Stepwise mutation of a nanobody against pyruvate carboxylase subunit B

The target is pyruvate carboxylase subunit B from Archaeoglobales.

Target sequence, possibly a single domain: MKLKDEIIKALEDFFRSAKDYRRVQWELDNIIYPYIGNYIANGYLTKEEGKEIFEFCEKKLKELKNQGVQPSSS

Starting nanobody (VHH) binder, numbered sequentially along the chain: EVQLVESGGGLVQPGGSLTLSCAASGFRFVFAIMAWYRQAPGKKRELVAGILLGEVLKYDDSVKGRFTISRDNAKNSVYLQMNSLRAEDTAVYYCARDPDGRFREEYSVWGQGTLVTVSS

Structure prediction before any mutation:
Amino acid sequence: MKLKDEIIKALEDFFRSAKDYRRVQWELDNIIYPYIGNYIANGYLTKEEGKEIFEFCEKKLKELKNQGVQPSSS
Amino acid sequence: EVQLVESGGGLVQPGGSLTLSCAASGFRFVFAIMAWYRQAPGKKRELVAGILLGEVLKYDDSVKGRFTISRDNAKNSVYLQMNSLRAEDTAVYYCARDPDGRFREEYSVWGQGTLVTVSS
């Protein structure tokens, strides 16, 4: 399985467990996207593979927003 | 906080096998880049292998074909299967979390190490 596919699989689990749109957005911006950026910068992913992953995340984030997932109080 | 606990070290004869384990806690393990390093007596610490998710990023040339790094994200664990062991593999083996995939030991978070002795 290619690294891109492994990352997407791990992200599917992350989004499946999501309960709070704003918390998910924060984790993407502060944890996940920086990891993906490092993978690209160090040559573990191509730029095109990175784009696919970012687009996947934005699609999932949009789906969470549209499903009316309640904000976490914490 | 961040903890890495190695186990599985011991005394083994040349040509033998050993499996090292590292239990990780205190961080989001699945996206972390994990590595094994080793330090032999009188030598500097050297990278043995690095892994991201299920993909091996690097093996040191001296261990290729003999060692296999793997991980189990459900158990927050990383493993090193060591086969065809040689005397020069004698070292303290360290589990590490690498912050960016460049494998610079001075920026990694470290466990306490587990001793592997390969001797007749």

All structures and binding effects described here are computed predictions, and experiments might show something different.

1. The first step combines L52G and G54L in the binder's CDR2. In the starting design, which serves as the parent sequence, Leu52 rests against target Leu3 and Tyr39, while Gly54 only grazes target Glu6. The predicted effect is negative, and neither mutation is kept. The variant has no reliably modelled position on the target. Losing the hydrophobic side chain at position 52 is a plausible cause, although its effect cannot be separated from that of G54L.

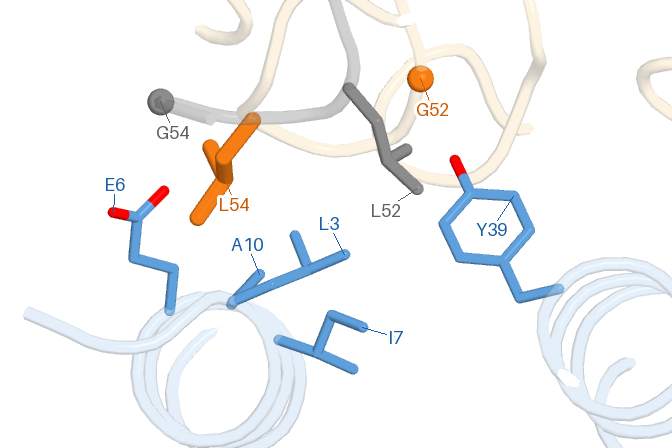
L52G and G54L are shown with old side chains in gray, new ones in orange, and target Leu3, Glu6, Ile7, Ala10 and Tyr39 in blue. Throughout, dashed lines are the polar contacts of just the one model drawn; a bond that most other predictions lack is treated as absent in the text.

2. Mutations L52V and G54A alter the same binder residues, the leucine beside target Leu3 and Tyr39 and the glycine near target Glu6. The pair is predicted to be neutral, so the parent sequence stands. Val52 preserves the leucine's contacts, and Ala54 forms a backbone hydrogen bond with Glu6 that brings no net gain. A somewhat smaller aliphatic side chain appears sufficient at position 52.

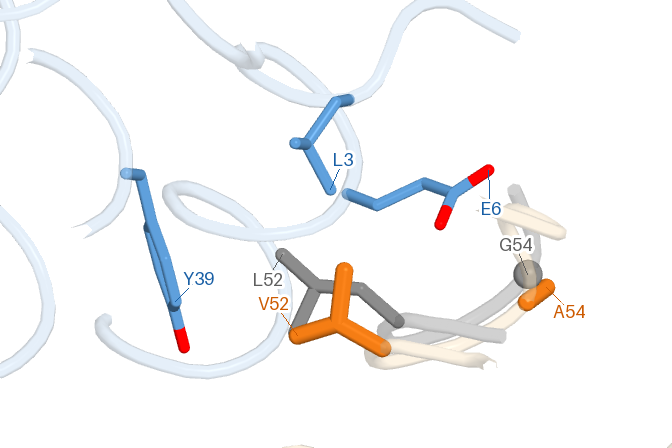
L52V and G54A are shown with target Leu3, Glu6 and Tyr39.

3. This step pairs E55I with L57W in CDR2. Binder Glu55 touches target Leu3 and lies close to the like charge of target Glu6, while binder Leu57 leans on target Tyr44. Together the mutations are predicted to be deleterious and are discarded. No dependable binding arrangement emerges. Removing a charge repulsion should in principle help, so the bulky tryptophan may be responsible, but this step does not isolate it.

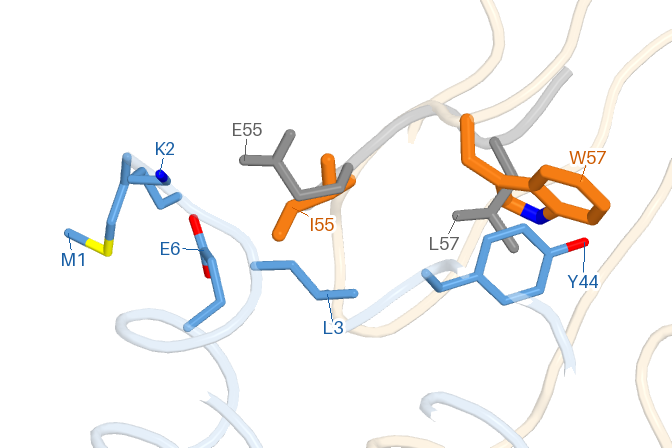
The E55I, L57W variant is superimposed on the parent's pose, with target Met1, Lys2, Leu3, Glu6 and Tyr44.

4. Mutations L52Y, L53F and D100A are made together. Binder Leu52 contacts target Leu3 and Tyr39, its neighbor Leu53 contacts target Leu3, Glu6 and Ile7, and Asp100 in CDR3 has a backbone hydrogen bond to target Asn42. The combination has a negative predicted effect and is not retained. The variant cannot be placed on the target with confidence. Adjacent aromatic rings might crowd CDR2 against the target helices, though any of the three mutations could contribute.

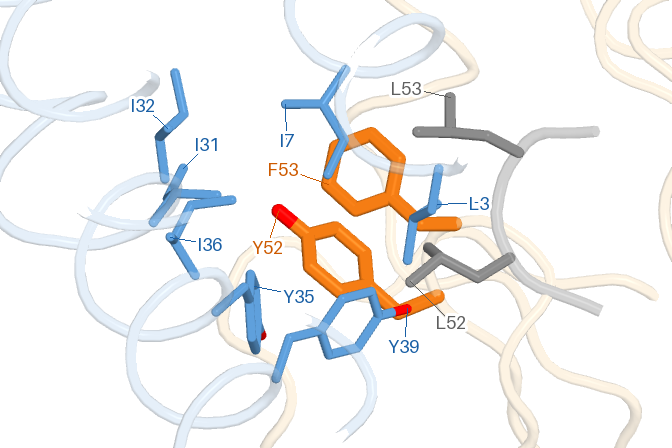
L52Y and L53F are shown with target Leu3, Ile7, Ile31, Ile32, Tyr35, Ile36 and Tyr39.

5. The single mutation L53G removes the binder side chain that lies across target Leu3, Glu6 and Ile7. It is predicted to be deleterious, and the parent sequence keeps its leucine. The bound geometry becomes uncertain. Position 53 probably needs to cover this largely nonpolar stretch of helix, which glycine cannot do, and glycine may also make the loop more flexible.

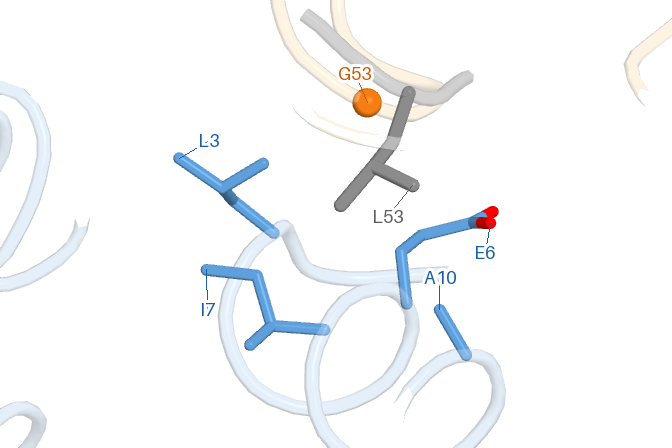
The L53G variant is superimposed on the parent's pose, with target Leu3, Glu6, Ile7 and Ala10.

6. Mutation L57I exchanges the binder leucine next to Tyr44, a target loop residue, for its isomer. The predicted effect is neutral, and the mutation is not carried forward. Ile57 still sits against Tyr44, which suggests that this contact tolerates different branching when size and hydrophobicity are conserved.

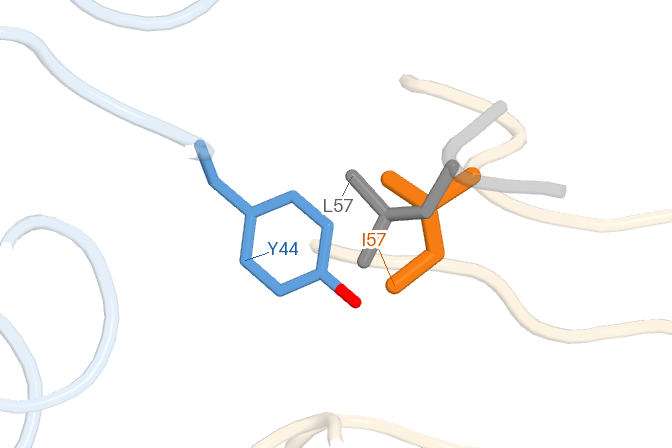
L57I is shown with target Tyr44.

7. In CDR3, R102K replaces a binder arginine that lies against target Asn42. Predicted binding is essentially unchanged, and Arg102 stays. Lys102 makes the same contact, so a long, positively charged side chain seems to serve here with or without the guanidinium group.

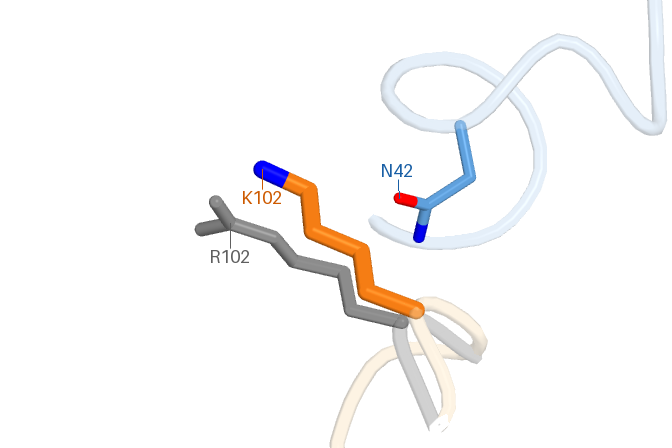
R102K is shown with target Asn42.

8. Mutation E55T replaces the binder glutamate that touches target Leu3 and sits near the carboxylate of target Glu6. The predicted effect is positive, and this variant becomes the parent sequence. Thr55 maintains the Leu3 contact and forms a hydrogen bond with Glu6. The likely explanation is that a small, uncharged polar residue relieves the repulsion between acidic side chains while offering Glu6 a partner.

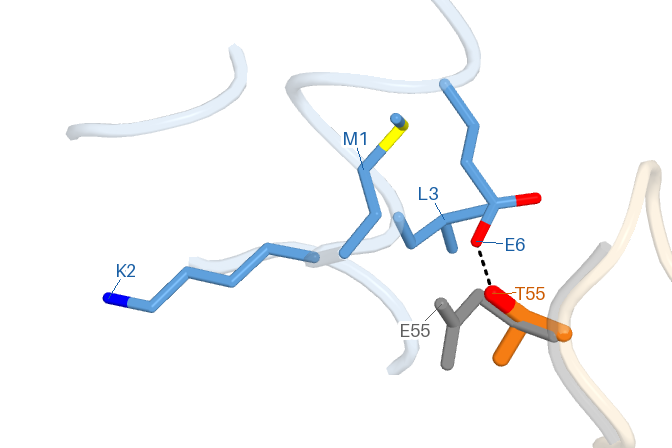
E55T is shown with target Met1, Lys2, Leu3 and Glu6.

9. With Thr55 in place, L57F substitutes an aromatic ring for the binder leucine that meets target Tyr44. This mutation is predicted to be deleterious and is dropped. No well-defined complex results. Although phenylalanine can stack with tyrosine, this result and those of steps 3 and 6 suggest that the site better accommodates an aliphatic side chain of about leucine's size.

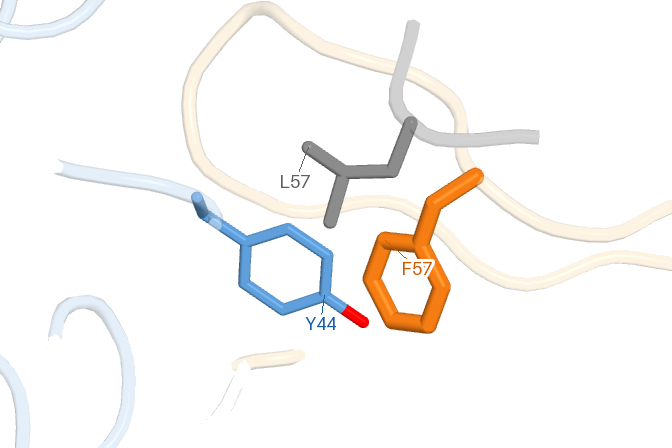
L57F is shown with target Tyr44.

10. This step combines L53F in CDR2 with P99H in CDR3. Binder Leu53 covers target Leu3, Glu6 and Ile7, whereas Pro99 makes only glancing contact with target Tyr35 and Asn38. The pair is predicted to be beneficial, and both mutations enter the parent sequence. Phe53 keeps the leucine's contacts and extends to target Ala10 and Tyr39, while His99 merely brushes Asn38. Elsewhere, binder Val30 comes against Ala10, and binder Thr55 loses its hydrogen bond to Glu6. Broader nonpolar coverage by the phenyl ring is a plausible source of the gain, but a contribution from His99 cannot be excluded. The result also shows that the outcome of step 4 does not reflect a general intolerance of Phe53.

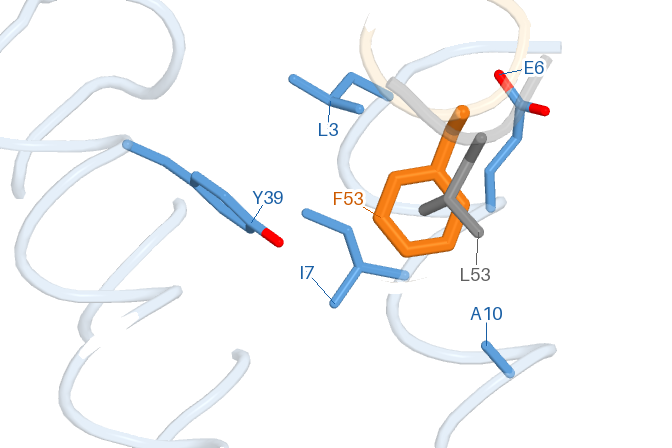
L53F is shown with target Leu3, Glu6, Ile7, Ala10 and Tyr39.

11. Mutation D100E adds a methylene group to binder Asp100, which engages target Asn42 through a backbone hydrogen bond. The predicted effect is negative, so the aspartate remains. Glu100 retains that bond and adds a backbone hydrogen bond to target Asn38. These contacts do not explain the decline, and they show that an added hydrogen bond need not improve predicted binding.

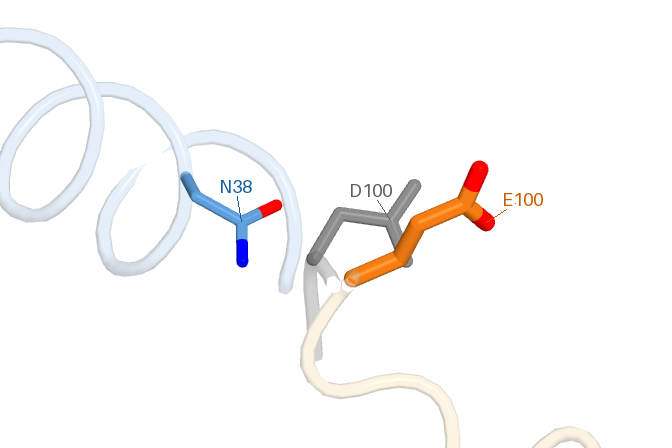
D100E is shown with target Asn38.

12. Mutation E105P changes a CDR3 glutamate that has no persistent contact with the target. It is predicted to be beneficial and joins the parent sequence. Pro105 makes no lasting contact either, so direct interactions do not account for the gain. Proline may restrict the loop to a favorable shape, or the removal of a negative charge may help, but both ideas are conjecture.

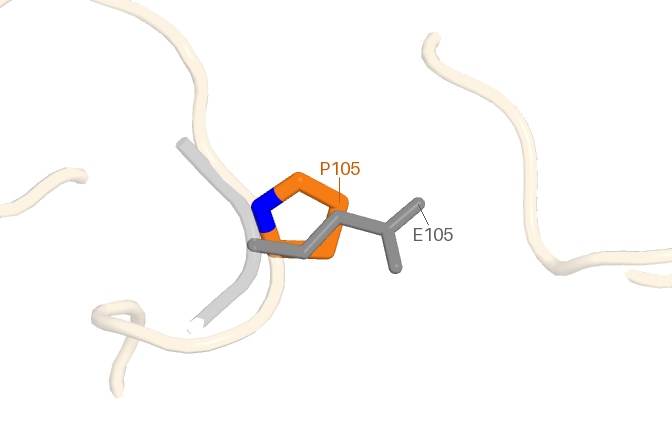
E105P is shown, with no target residue near enough to be drawn.

13. Mutations R28Q, L57V and G101L span all three CDRs. Binder Arg28 forms a salt bridge with target Glu27 and lies against target Phe14. Binder Leu57 and Gly101 both engage target Tyr44, the former through its side chain and the latter through a backbone hydrogen bond. The predicted effect is strongly negative, and none of the mutations is kept. The variant has no trustworthy bound orientation. Glutamine cannot form the salt bridge, valine has a shorter reach toward Tyr44, and leucine may distort a turn that suits glycine. The share due to each is unknown.

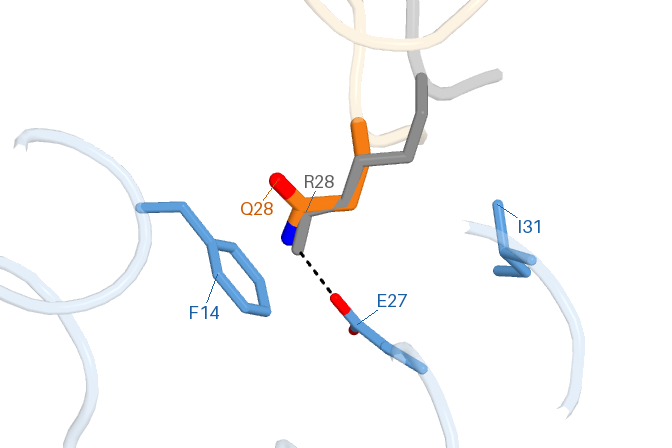
R28Q is shown with target Phe14, Glu27 and Ile31.

14. Mutations I33Y, G54R and D100Y also span all three CDRs. In the current parent sequence, binder Ile33 contacts target Tyr39 and Tyr44, while binder Gly54 and Asp100 form backbone hydrogen bonds to target Glu6 and Asn42, respectively. The set has a positive predicted effect, and all three mutations are carried forward. Tyr33 preserves the isoleucine's contacts, lies against target Asn38, and forms hydrogen bonds with Asn38 and Asn42. Arg54 keeps the backbone bond and now also rests along Glu6. Tyr100 settles onto target Pro34, Tyr35 and Asn38, with backbone hydrogen bonds to Asn38 and Asn42. Elsewhere in the binder, Arg28 gains contact with target Ile31, Leu52 loses target Leu3, Phe53 loses target Ala10, and Gly101 gives up its hydrogen bond to Tyr44. The tyrosines plausibly outweigh these losses because a ring bearing a hydroxyl suits a surface of aromatic and amide side chains, although no single mutation can be given the credit.

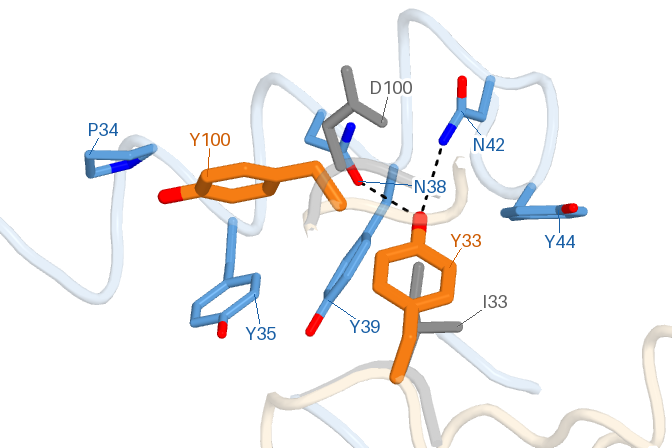
I33Y and D100Y are shown with target Pro34, Tyr35, Asn38, Tyr39, Asn42 and Tyr44.

15. This step introduces Y33K, L52F and L57F. Binder Tyr33 has hydrogen bonds to target Asn38 and Asn42 and lies against Asn38, Tyr39 and Tyr44, while binder Leu52 and Leu57 touch Tyr39 and Tyr44, respectively. The combination is predicted to be severely deleterious, leaving the parent sequence unchanged. No reliable model of the complex is obtained. L57F is already unfavorable alone in step 9, and a flexible, charged lysine is unlikely to reproduce the tyrosine's ring contacts. Phe52 may add crowding, but these effects are not separated here.

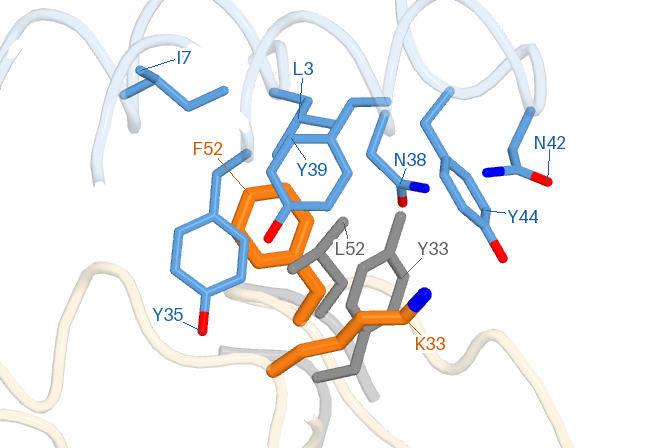
Y33K and L52F are shown with target Leu3, Ile7, Tyr35, Asn38, Tyr39, Asn42 and Tyr44.

16. Mutation F53H places an imidazole where the binder's phenyl ring meets target Leu3, Glu6, Ile7 and Tyr39. A large negative effect is predicted, and Phe53 is retained. His53 still touches Leu3 and Ile7 but no longer reaches Glu6 or Tyr39. Histidine is smaller and more polar than phenylalanine, so this site probably depends on hydrophobic bulk more than on aromaticity itself, in keeping with the preference for leucine over glycine in step 5.

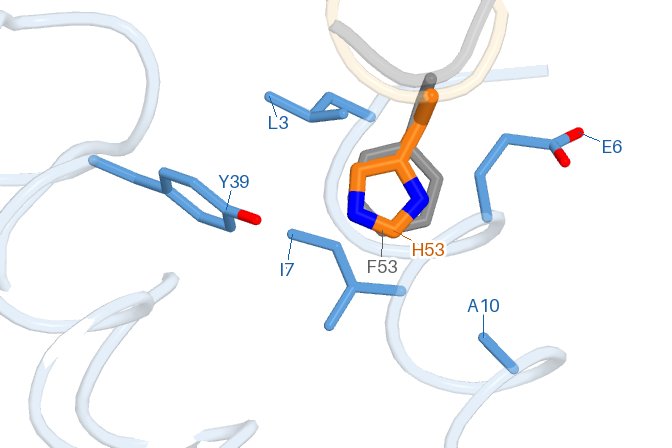
F53H is shown with target Leu3, Glu6, Ile7, Ala10 and Tyr39.

The best design overall is the parent sequence established in step 14, which carries I33Y, L53F, G54R, E55T, P99H, D100Y and E105P. It is predicted to be a large improvement on the starting design, and its interface is modelled with confidence.

Final sequence: EVQLVESGGGLVQPGGSLTLSCAASGFRFVFAYMAWYRQAPGKKRELVAGILFRTVLKYDDSVKGRFTISRDNAKNSVYLQMNSLRAEDTAVYYCARDHYGRFRPEYSVWGQGTLVTVSS

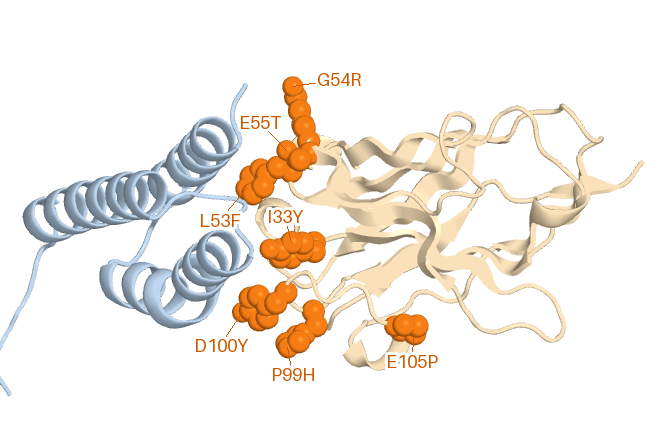
The whole final complex is shown with the target in pale blue, the binder in pale orange, and side chains that differ from the starting design as orange spheres.

Taken together, the predictions favor a binder that covers the target's helices with hydrophobic and aromatic side chains and supplies hydrogen bonds to target Asn38 and Asn42. In CDR1, Phe31 sits among target Ala10, Leu11, Ile32 and Tyr35 and has a backbone hydrogen bond to Tyr39, with binder Val30 also touching Ala10. Binder Arg28 provides a positive charge for target Glu27 and a long side chain for Phe14 and Ile31. The case for these three binder residues rests mainly on modelled contacts, since none is mutated alone.

In CDR2, the predictions favor a large hydrophobic residue such as phenylalanine at position 53, flanked by medium aliphatic residues at position 52, against target Tyr39, and position 57, against target Tyr44. Near target Glu6, uncharged threonine is preferred to glutamate at binder position 55, and arginine is accommodated at 54. Tyrosines at binder positions 33 and 100, favored as a set with Arg54, cover the target surface from Pro34 to Tyr44. Proline at binder position 105 is favored without any steady contact.

The predictions disfavor glycine or histidine at binder position 53, phenylalanine at 57, and glutamate at 100. Tryptophan at 57, glycine or an aromatic residue at 52, lysine at 33, and replacement of Arg28 or Gly101 also warrant caution, although the evidence against them comes only from combined mutations.